# A nanobody against a Streptomyces DUF5133 domain-containing protein

Target sequence: MVTPLPHVLRALLARHAEACARRLEGDTTASRRALDDAGYTLCVTTGTRSVEEALARADVLLAAARGRHSEGPSPALTSPAAGGGRPAGCPGAGRP

Starting nanobody, numbered sequentially along the chain: EVQLVESGGGLVQPGGSLRLSCAASGRTISNMVVGWFRQAPGQEREFVALIHSIVSLTDYSDSAKGRFTISRDNAKNTVYLQMNSLKPEDTGVYFCAALDLGPGGKDYWGQGTQVTVSS

Backbone model:
Amino acid sequence: MVTPLPHVLRALLARHAEACARRLEGDTTASRRALDDAGYTLCVTTGTRSVEEALARADVLLAAARGRHSEGPSPALTSPAAGGGRPAGCPGAGRP
Amino acid sequence: EVQLVESGGGLVQPGGSLRLSCAASGRTISNMVVGWFRQAPGQEREFVALIHSIVSLTDYSDSAKGRFTISRDNAKNTVYLQMNSLKPEDTGVYFCAALDLGPGGKDYWGQGTQVTVSS
């Protein structure tokens, strides 16, 4: 899969954080849907099967982008290209 | 199954600083989103600041921007709120909340710590 650009990934993470804040402020159909949609987009963009995995991969990708100038190589990012399916651990699996 | 305990509140003069702590037990909160909320007497609880526990992304209310800083120490299973340039309108009970991002999406709340800013 194509590795997402860092600025795209940061924008998706910001959207997810905003949805989390709204969900904590009030547990409504709208806040749940926004959180589910933001989580699903993270999963699709990172090629992962759960929001937890998506966040871990995003953290690795952003750290690699920051450390590129003076850090040794970090080639461990190449293994996860298994699929873009919607596993049970990603929110919005039942929604297009 | 997560217990959150806030501490560090107190009485402070305008312009002063306080550091709030939200210590978690039961489970690690490193994979949870953690936020601070506050409630003044007679008002609705309002958002102050939020941090992703595994991704160092933060968000702040307009009233908190530039004065408050949220941070985390995953080794201590604790989230902090550094509050500077405090104003009387910052007075209230400050609550820590954590949102589990796994299936079921359960949220957890502390009991709050009182912050009073008065001359």

All structures and outcomes here are computed predictions, and none is confirmed by experiment.

## CDR1, CDR2 and the end of CDR3

With V33A in CDR1 and L50I, L57F and D59P in CDR2, the binder's predicted interaction keeps about the strength of the starting sequence. A33 still touches target C20, I50 gives up target A17, and F57 reaches target A14 as well as L13. P59 rests on A17 and removes a negative charge near target E18. Gains and losses may cancel, and the parent sequence stays unchanged.

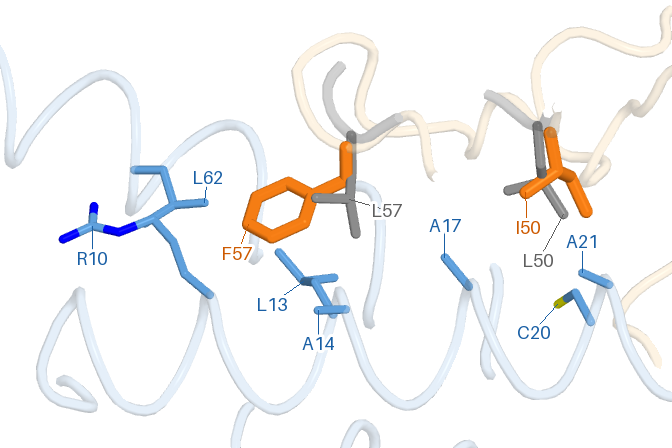
L50I and L57F are shown with target L13, A14, A17, C20 and A21, with old side chains gray, new ones orange and target residues blue. Here and below, any dashes link polar atoms that lie close in one sampled model; only those that persist from model to model count as bonds in the text.

The G105Y form of the binder is predicted to grip the target more tightly. This CDR3 glycine offers only a backbone hydrogen bond to target R23. Tyrosine keeps it, lies against target L35, D36 and P91, and hydrogen-bonds to D36. Covering this unused surface probably explains the gain, and the variant becomes the parent sequence.

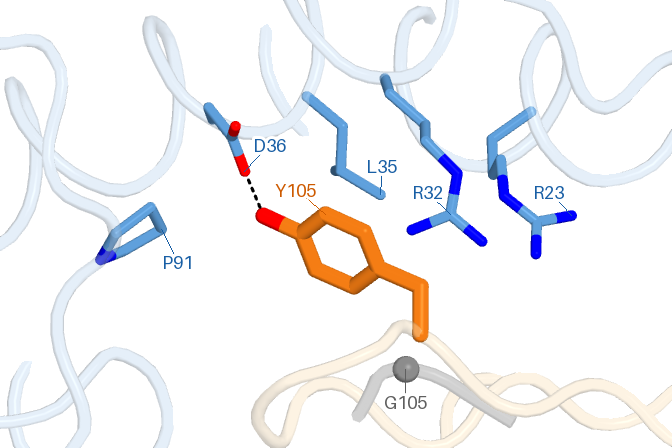
G105Y is shown with target R23, L35, D36 and P91.

The modelled grip of the H52N, L99S, Y105N and D107Y variant loosens sharply. In the parent sequence, these positions supply a hydrogen bond to target H16, nonpolar contact with C20 and L24, the tyrosine's contacts, and a salt bridge to R23. The variant cannot be placed reliably on the target, so its contacts and each replacement's share of the loss are unknown.

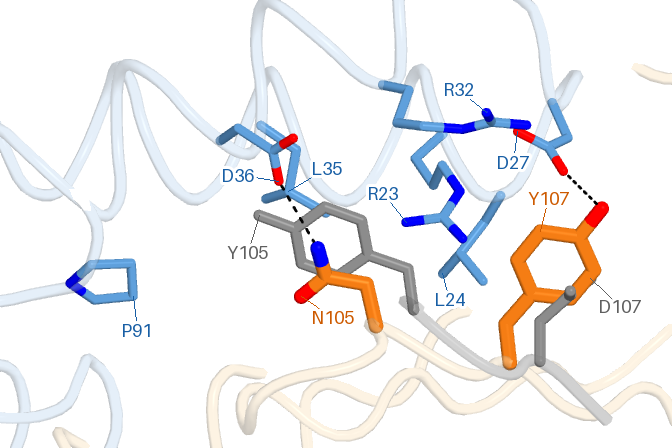
Y105N and D107Y are shown with target R23, L24, L35 and D36.

The S56G, L57F, Y105Q and D107Y variant is predicted to bind far less strongly than the parent sequence. Q105 hydrogen-bonds to target R23 and D36, and F57 spreads over target L13, A14 and A17, while position 56 hardly engages either way. Y107, however, leans on R23 without pairing with its charge, and binder L50 leaves target C20. The lost salt bridge is a plausible cause, though it is not isolated.

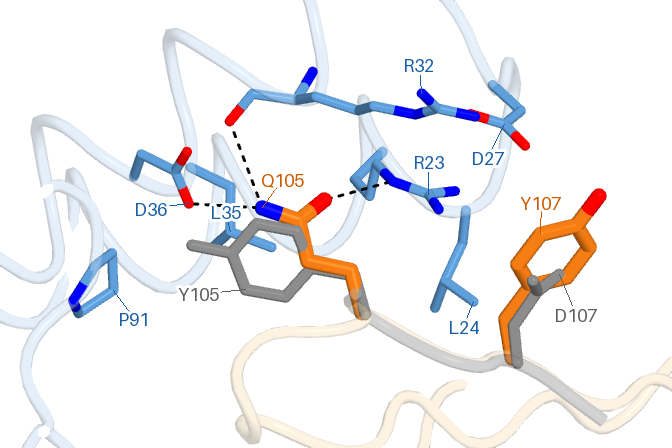
Y105Q and D107Y are shown with target R23, L24, L35 and D36.

The interaction modelled for the S56G, Y105N, K106E and D107S variant loses strength against the parent sequence. G56 and E106 have no lasting contact, and N105 keeps target R23 and L35 but lets go of D36 and P91. S107 only grazes R23 and L24, while binder L50 and I54 lose target C20 and A56, respectively. Again the salt bridge disappears in a weaker variant, among other changes.

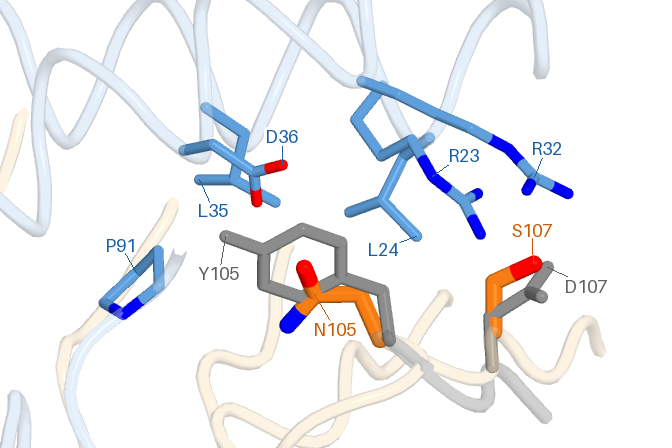
Y105N and D107S are shown with target R23, L24, L35 and D36.

## The central helix face and the CDR3 loop

The L101I form of the binder is expected to grip just as tightly as the parent sequence. In CDR3, leucine touches target H16, whereas isoleucine turns to V51, E52 and L55, and binder I54 also picks up L55. This looks like an even exchange between similar nonpolar side chains, and L101 stays.

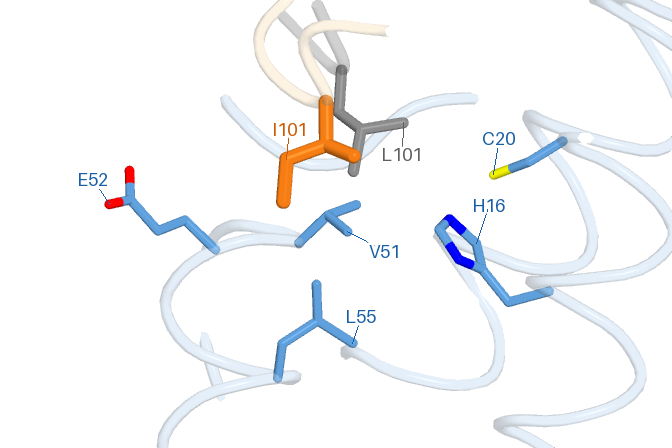
L101I is shown with target H16, V51, E52 and L55.

With N31F, L50V, L57F and A97V, the predicted grip loosens. The shorter V50 keeps target A21 but loses A17 and C20, and F57 moves from target L13 to A14 and A17. F31 rests on target E52, and V97 stays on target L24. Binder R27 gains a salt bridge to E52, but binder Y105 loses its hydrogen bond to D36. Thinner packing at position 50 may contribute, although contacts shift too widely to single it out.

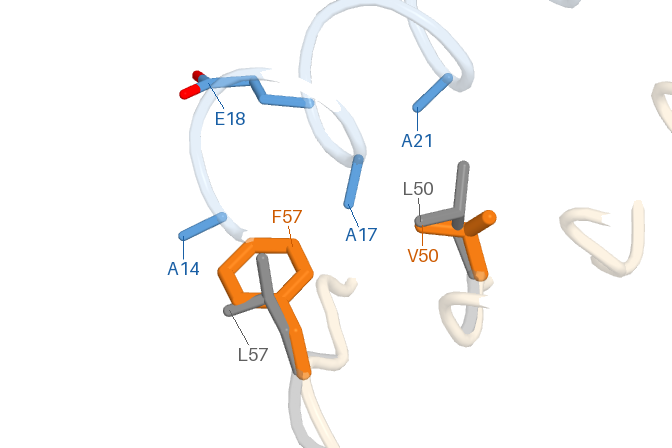
L57F and L50V are shown with target A14, A17, E18 and A21, with the old binder laid onto the new pose.

The A97W variant appears in the prediction to bind far less strongly than the parent sequence. At the base of CDR3, tryptophan touches target L24 just as alanine does. Yet binder L50 loses target C20 and A21, and binder L99 loses R23. The bulky ring probably props the two surfaces apart.

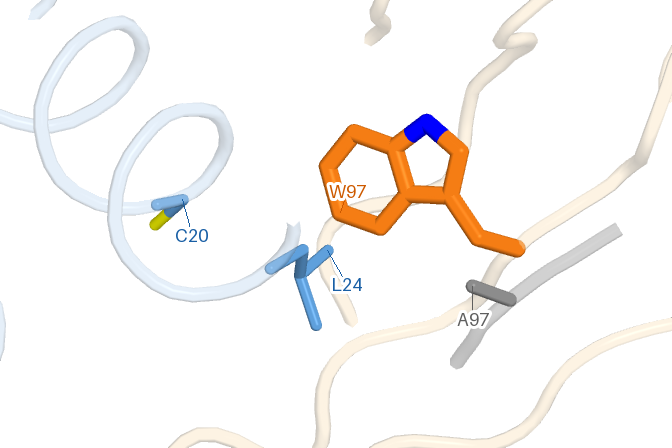
A97W is shown with target C20 and L24.

The computed interaction of the G102S variant keeps the strength of the parent sequence. Neither residue makes lasting contact from this part of CDR3. Binder I54 gains target L55 with no evident benefit, and the replacement is set aside.

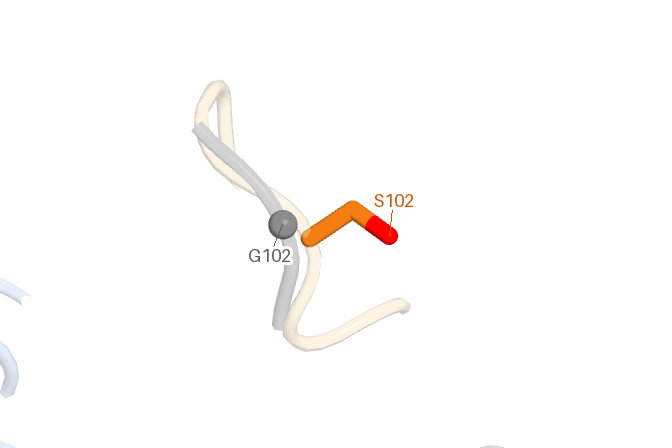
G102S is shown with no target residue close enough to draw.

The P103G form is predicted to grip about as tightly as the parent sequence. Proline only brushes target A88, so glycine has little contact to lose. Nearby, binder Y105 switches its hydrogen bond from target D36 to H16, and binder L99 leaves R23. The loop seems to tolerate some rearrangement, and P103 stays.

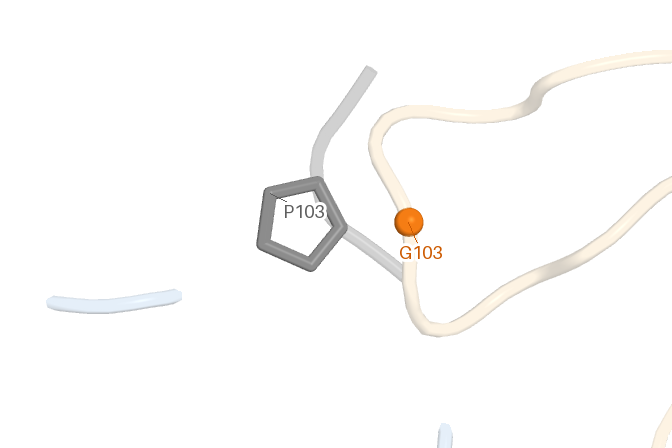
P103G is shown with the old binder laid onto the new pose and no target residue close enough to draw.

## CDR2 along the target's helices

The modelled grip of the V33A, H52L, L57F and G102S variant tightens. A33 keeps target C20, and S102 stays clear of the target. L52 gives up histidine's contacts with target H16 and L55, including the hydrogen bond, and rests on A17. F57 covers target L13, A14 and A17, while binder I54 gains L55 and binder V55 gains A58.

A more nonpolar CDR2 plausibly suits this leucine- and alanine-rich surface. Only H52L is new to these variants, but it is never tested alone and may depend on its companions. All four replacements enter the parent sequence.

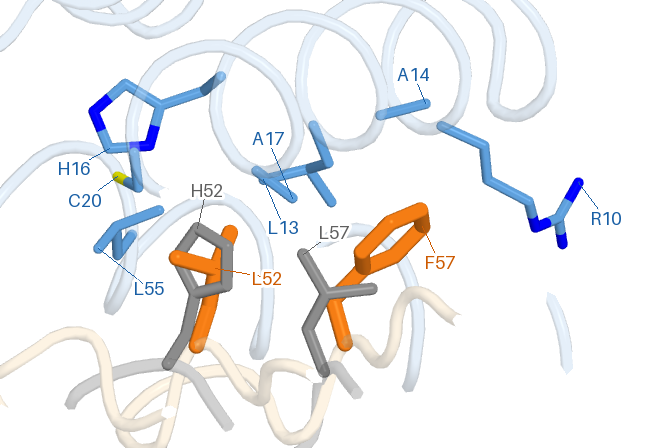
H52L and L57F are shown with target L13, A14, H16, A17 and L55.

It seems from the prediction that the L50I variant binds about as strongly as the new parent sequence. Isoleucine loses target A17 but holds C20 and A21. Binder L52 and F57 also cover A17, which may make the loss unimportant. L50 stays.

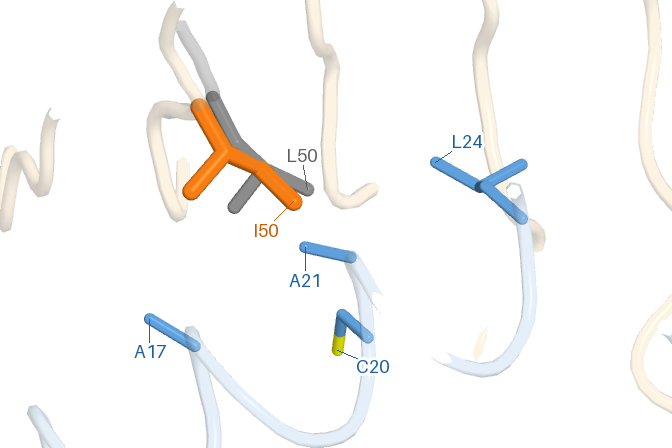
L50I is shown with target A17, C20, A21 and L24.

## CDR1 and the sides of CDR3

The predicted interaction of the Y105N variant keeps the strength of the parent sequence. Asparagine retains the backbone hydrogen bond to target R23 and the contact with L35, but no longer reaches D36. In this background, neither the ring nor its hydrogen bond appears essential, and the earlier gain over glycine may owe more to reaching L35. Y105 stays.

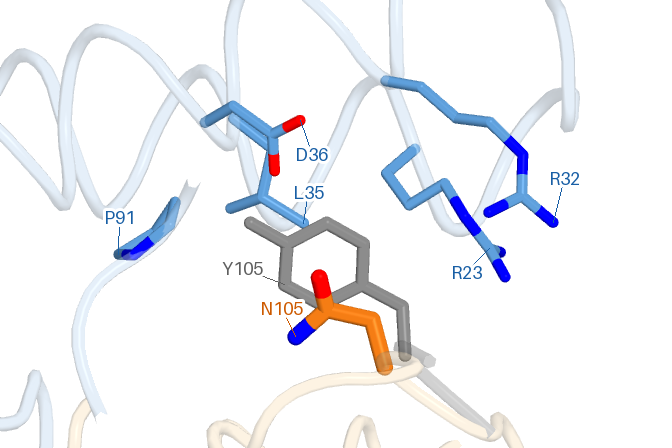
Y105N is shown with target R23, L35 and D36.

The N31T form is expected to grip just as tightly as the parent sequence. Threonine still touches target E52 but lacks asparagine's hydrogen bond to it. That bond probably adds little, as is common where water competes for polar groups. N31 stays.

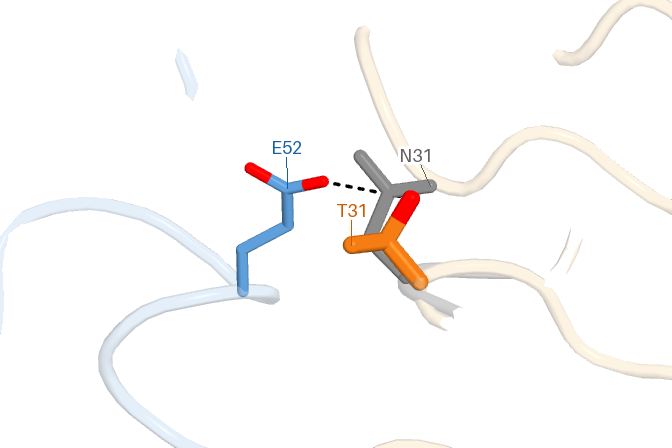
N31T is shown with target E52.

The computed grip of the L99Y variant loosens. Leucine sits against target C20, R23 and L24, while tyrosine leaves C20 and extends to L35. Binder Y105 then loses both L35 and D36, suggesting that the larger side chain displaces its neighbor while giving up a central contact.

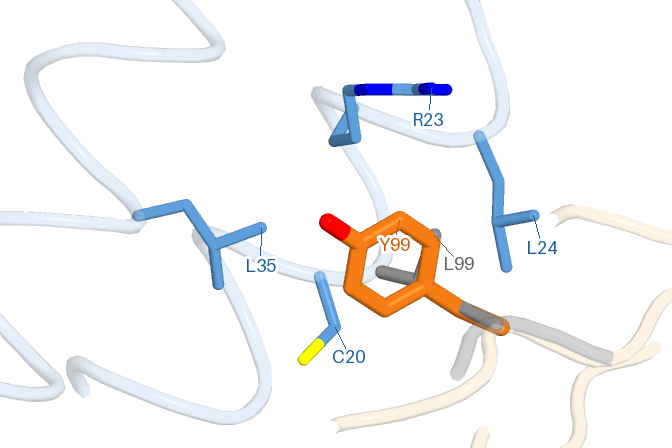
L99Y is shown with target C20, R23, L24 and L35.

The N31G, F57I, G104D and Y105W variant is predicted to bind less strongly than the parent sequence. G31 and binder I54 both lose target E52, and I57 keeps target L13 but not A14 or A17. D104 finds no steady partner, where glycine grazes target R32. W105 covers target L35, D36 and P91 without the hydrogen bond to D36. Several small losses may add up.

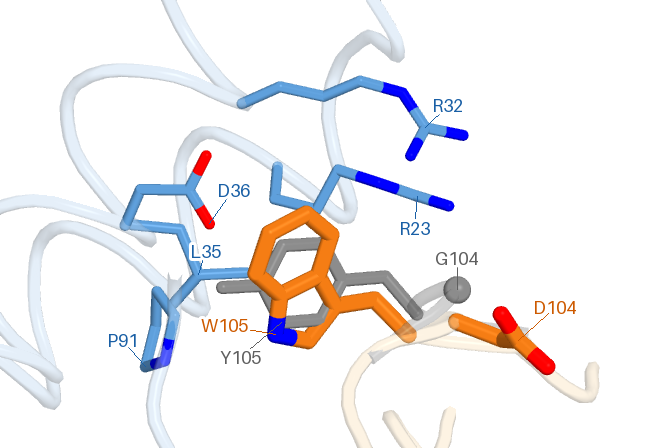
Y105W and G104D are shown with target R23, R32, L35 and D36.

The modelled interaction of the A97M variant loses strength against the parent sequence. Methionine still touches target L24, but binder framework residue W109 no longer does. As with tryptophan at 97, the extra bulk seems to crowd out existing packing.

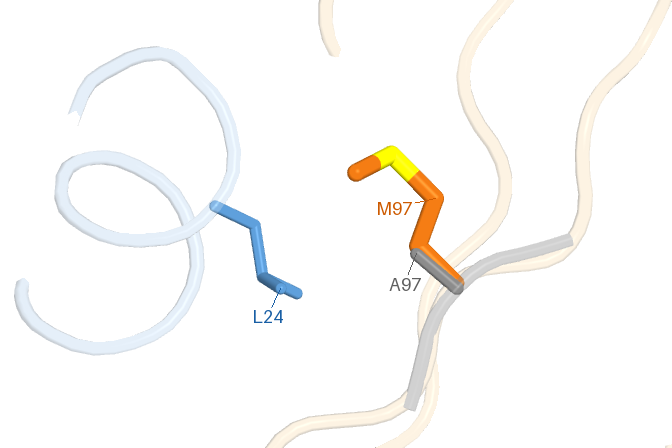
A97M is shown with target L24.

## The whole interface

The best design carries V33A, H52L, L57F, G102S and G105Y. It is predicted to bind far more strongly than the starting nanobody, with a confidently modelled interface.

Final sequence: EVQLVESGGGLVQPGGSLRLSCAASGRTISNMAVGWFRQAPGQEREFVALILSIVSFTDYSDSAKGRFTISRDNAKNTVYLQMNSLKPEDTGVYFCAALDLSPGYKDYWGQGTQVTVSS

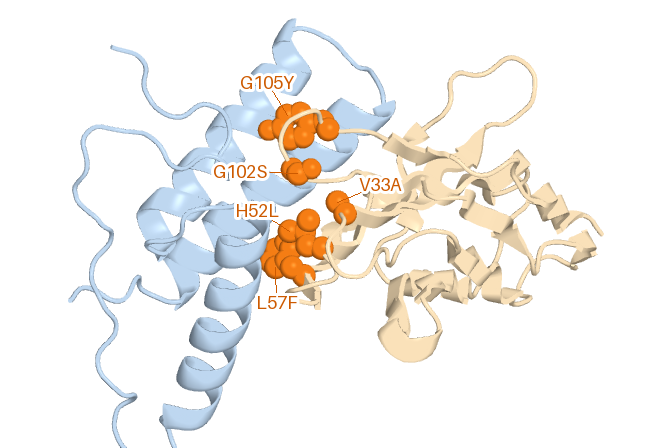
The final complex is shown with the target pale blue, the binder pale orange and side chains that differ from the start as orange spheres.

The predictions favor close nonpolar packing along the target helix from L13 to L24. Binder F57 and L52 cover the stretch around A14 and A17, while leucine or isoleucine at 50, with A33 and framework F47, covers C20 and A21. Binder L99, A97 and framework F37 and W109 surround target L24. On the neighboring helix, binder I54 and V55 cover target L55, A56 and A58, and position 101 accepts leucine or isoleucine.

Around target R23, the predictions favor a backbone hydrogen bond from binder position 105 and a side chain there that reaches target L35, such as tyrosine or asparagine. Keeping the acidic binder residue D107 also looks prudent: every variant lacking it is predicted weaker, although each carries other replacements. Binder positions 31, 102 and 103 tolerate the small substitutions tested alone.

The clearest thing to avoid is extra bulk beside target L24, where the predictions favor alanine at binder position 97 and leucine over tyrosine at 99.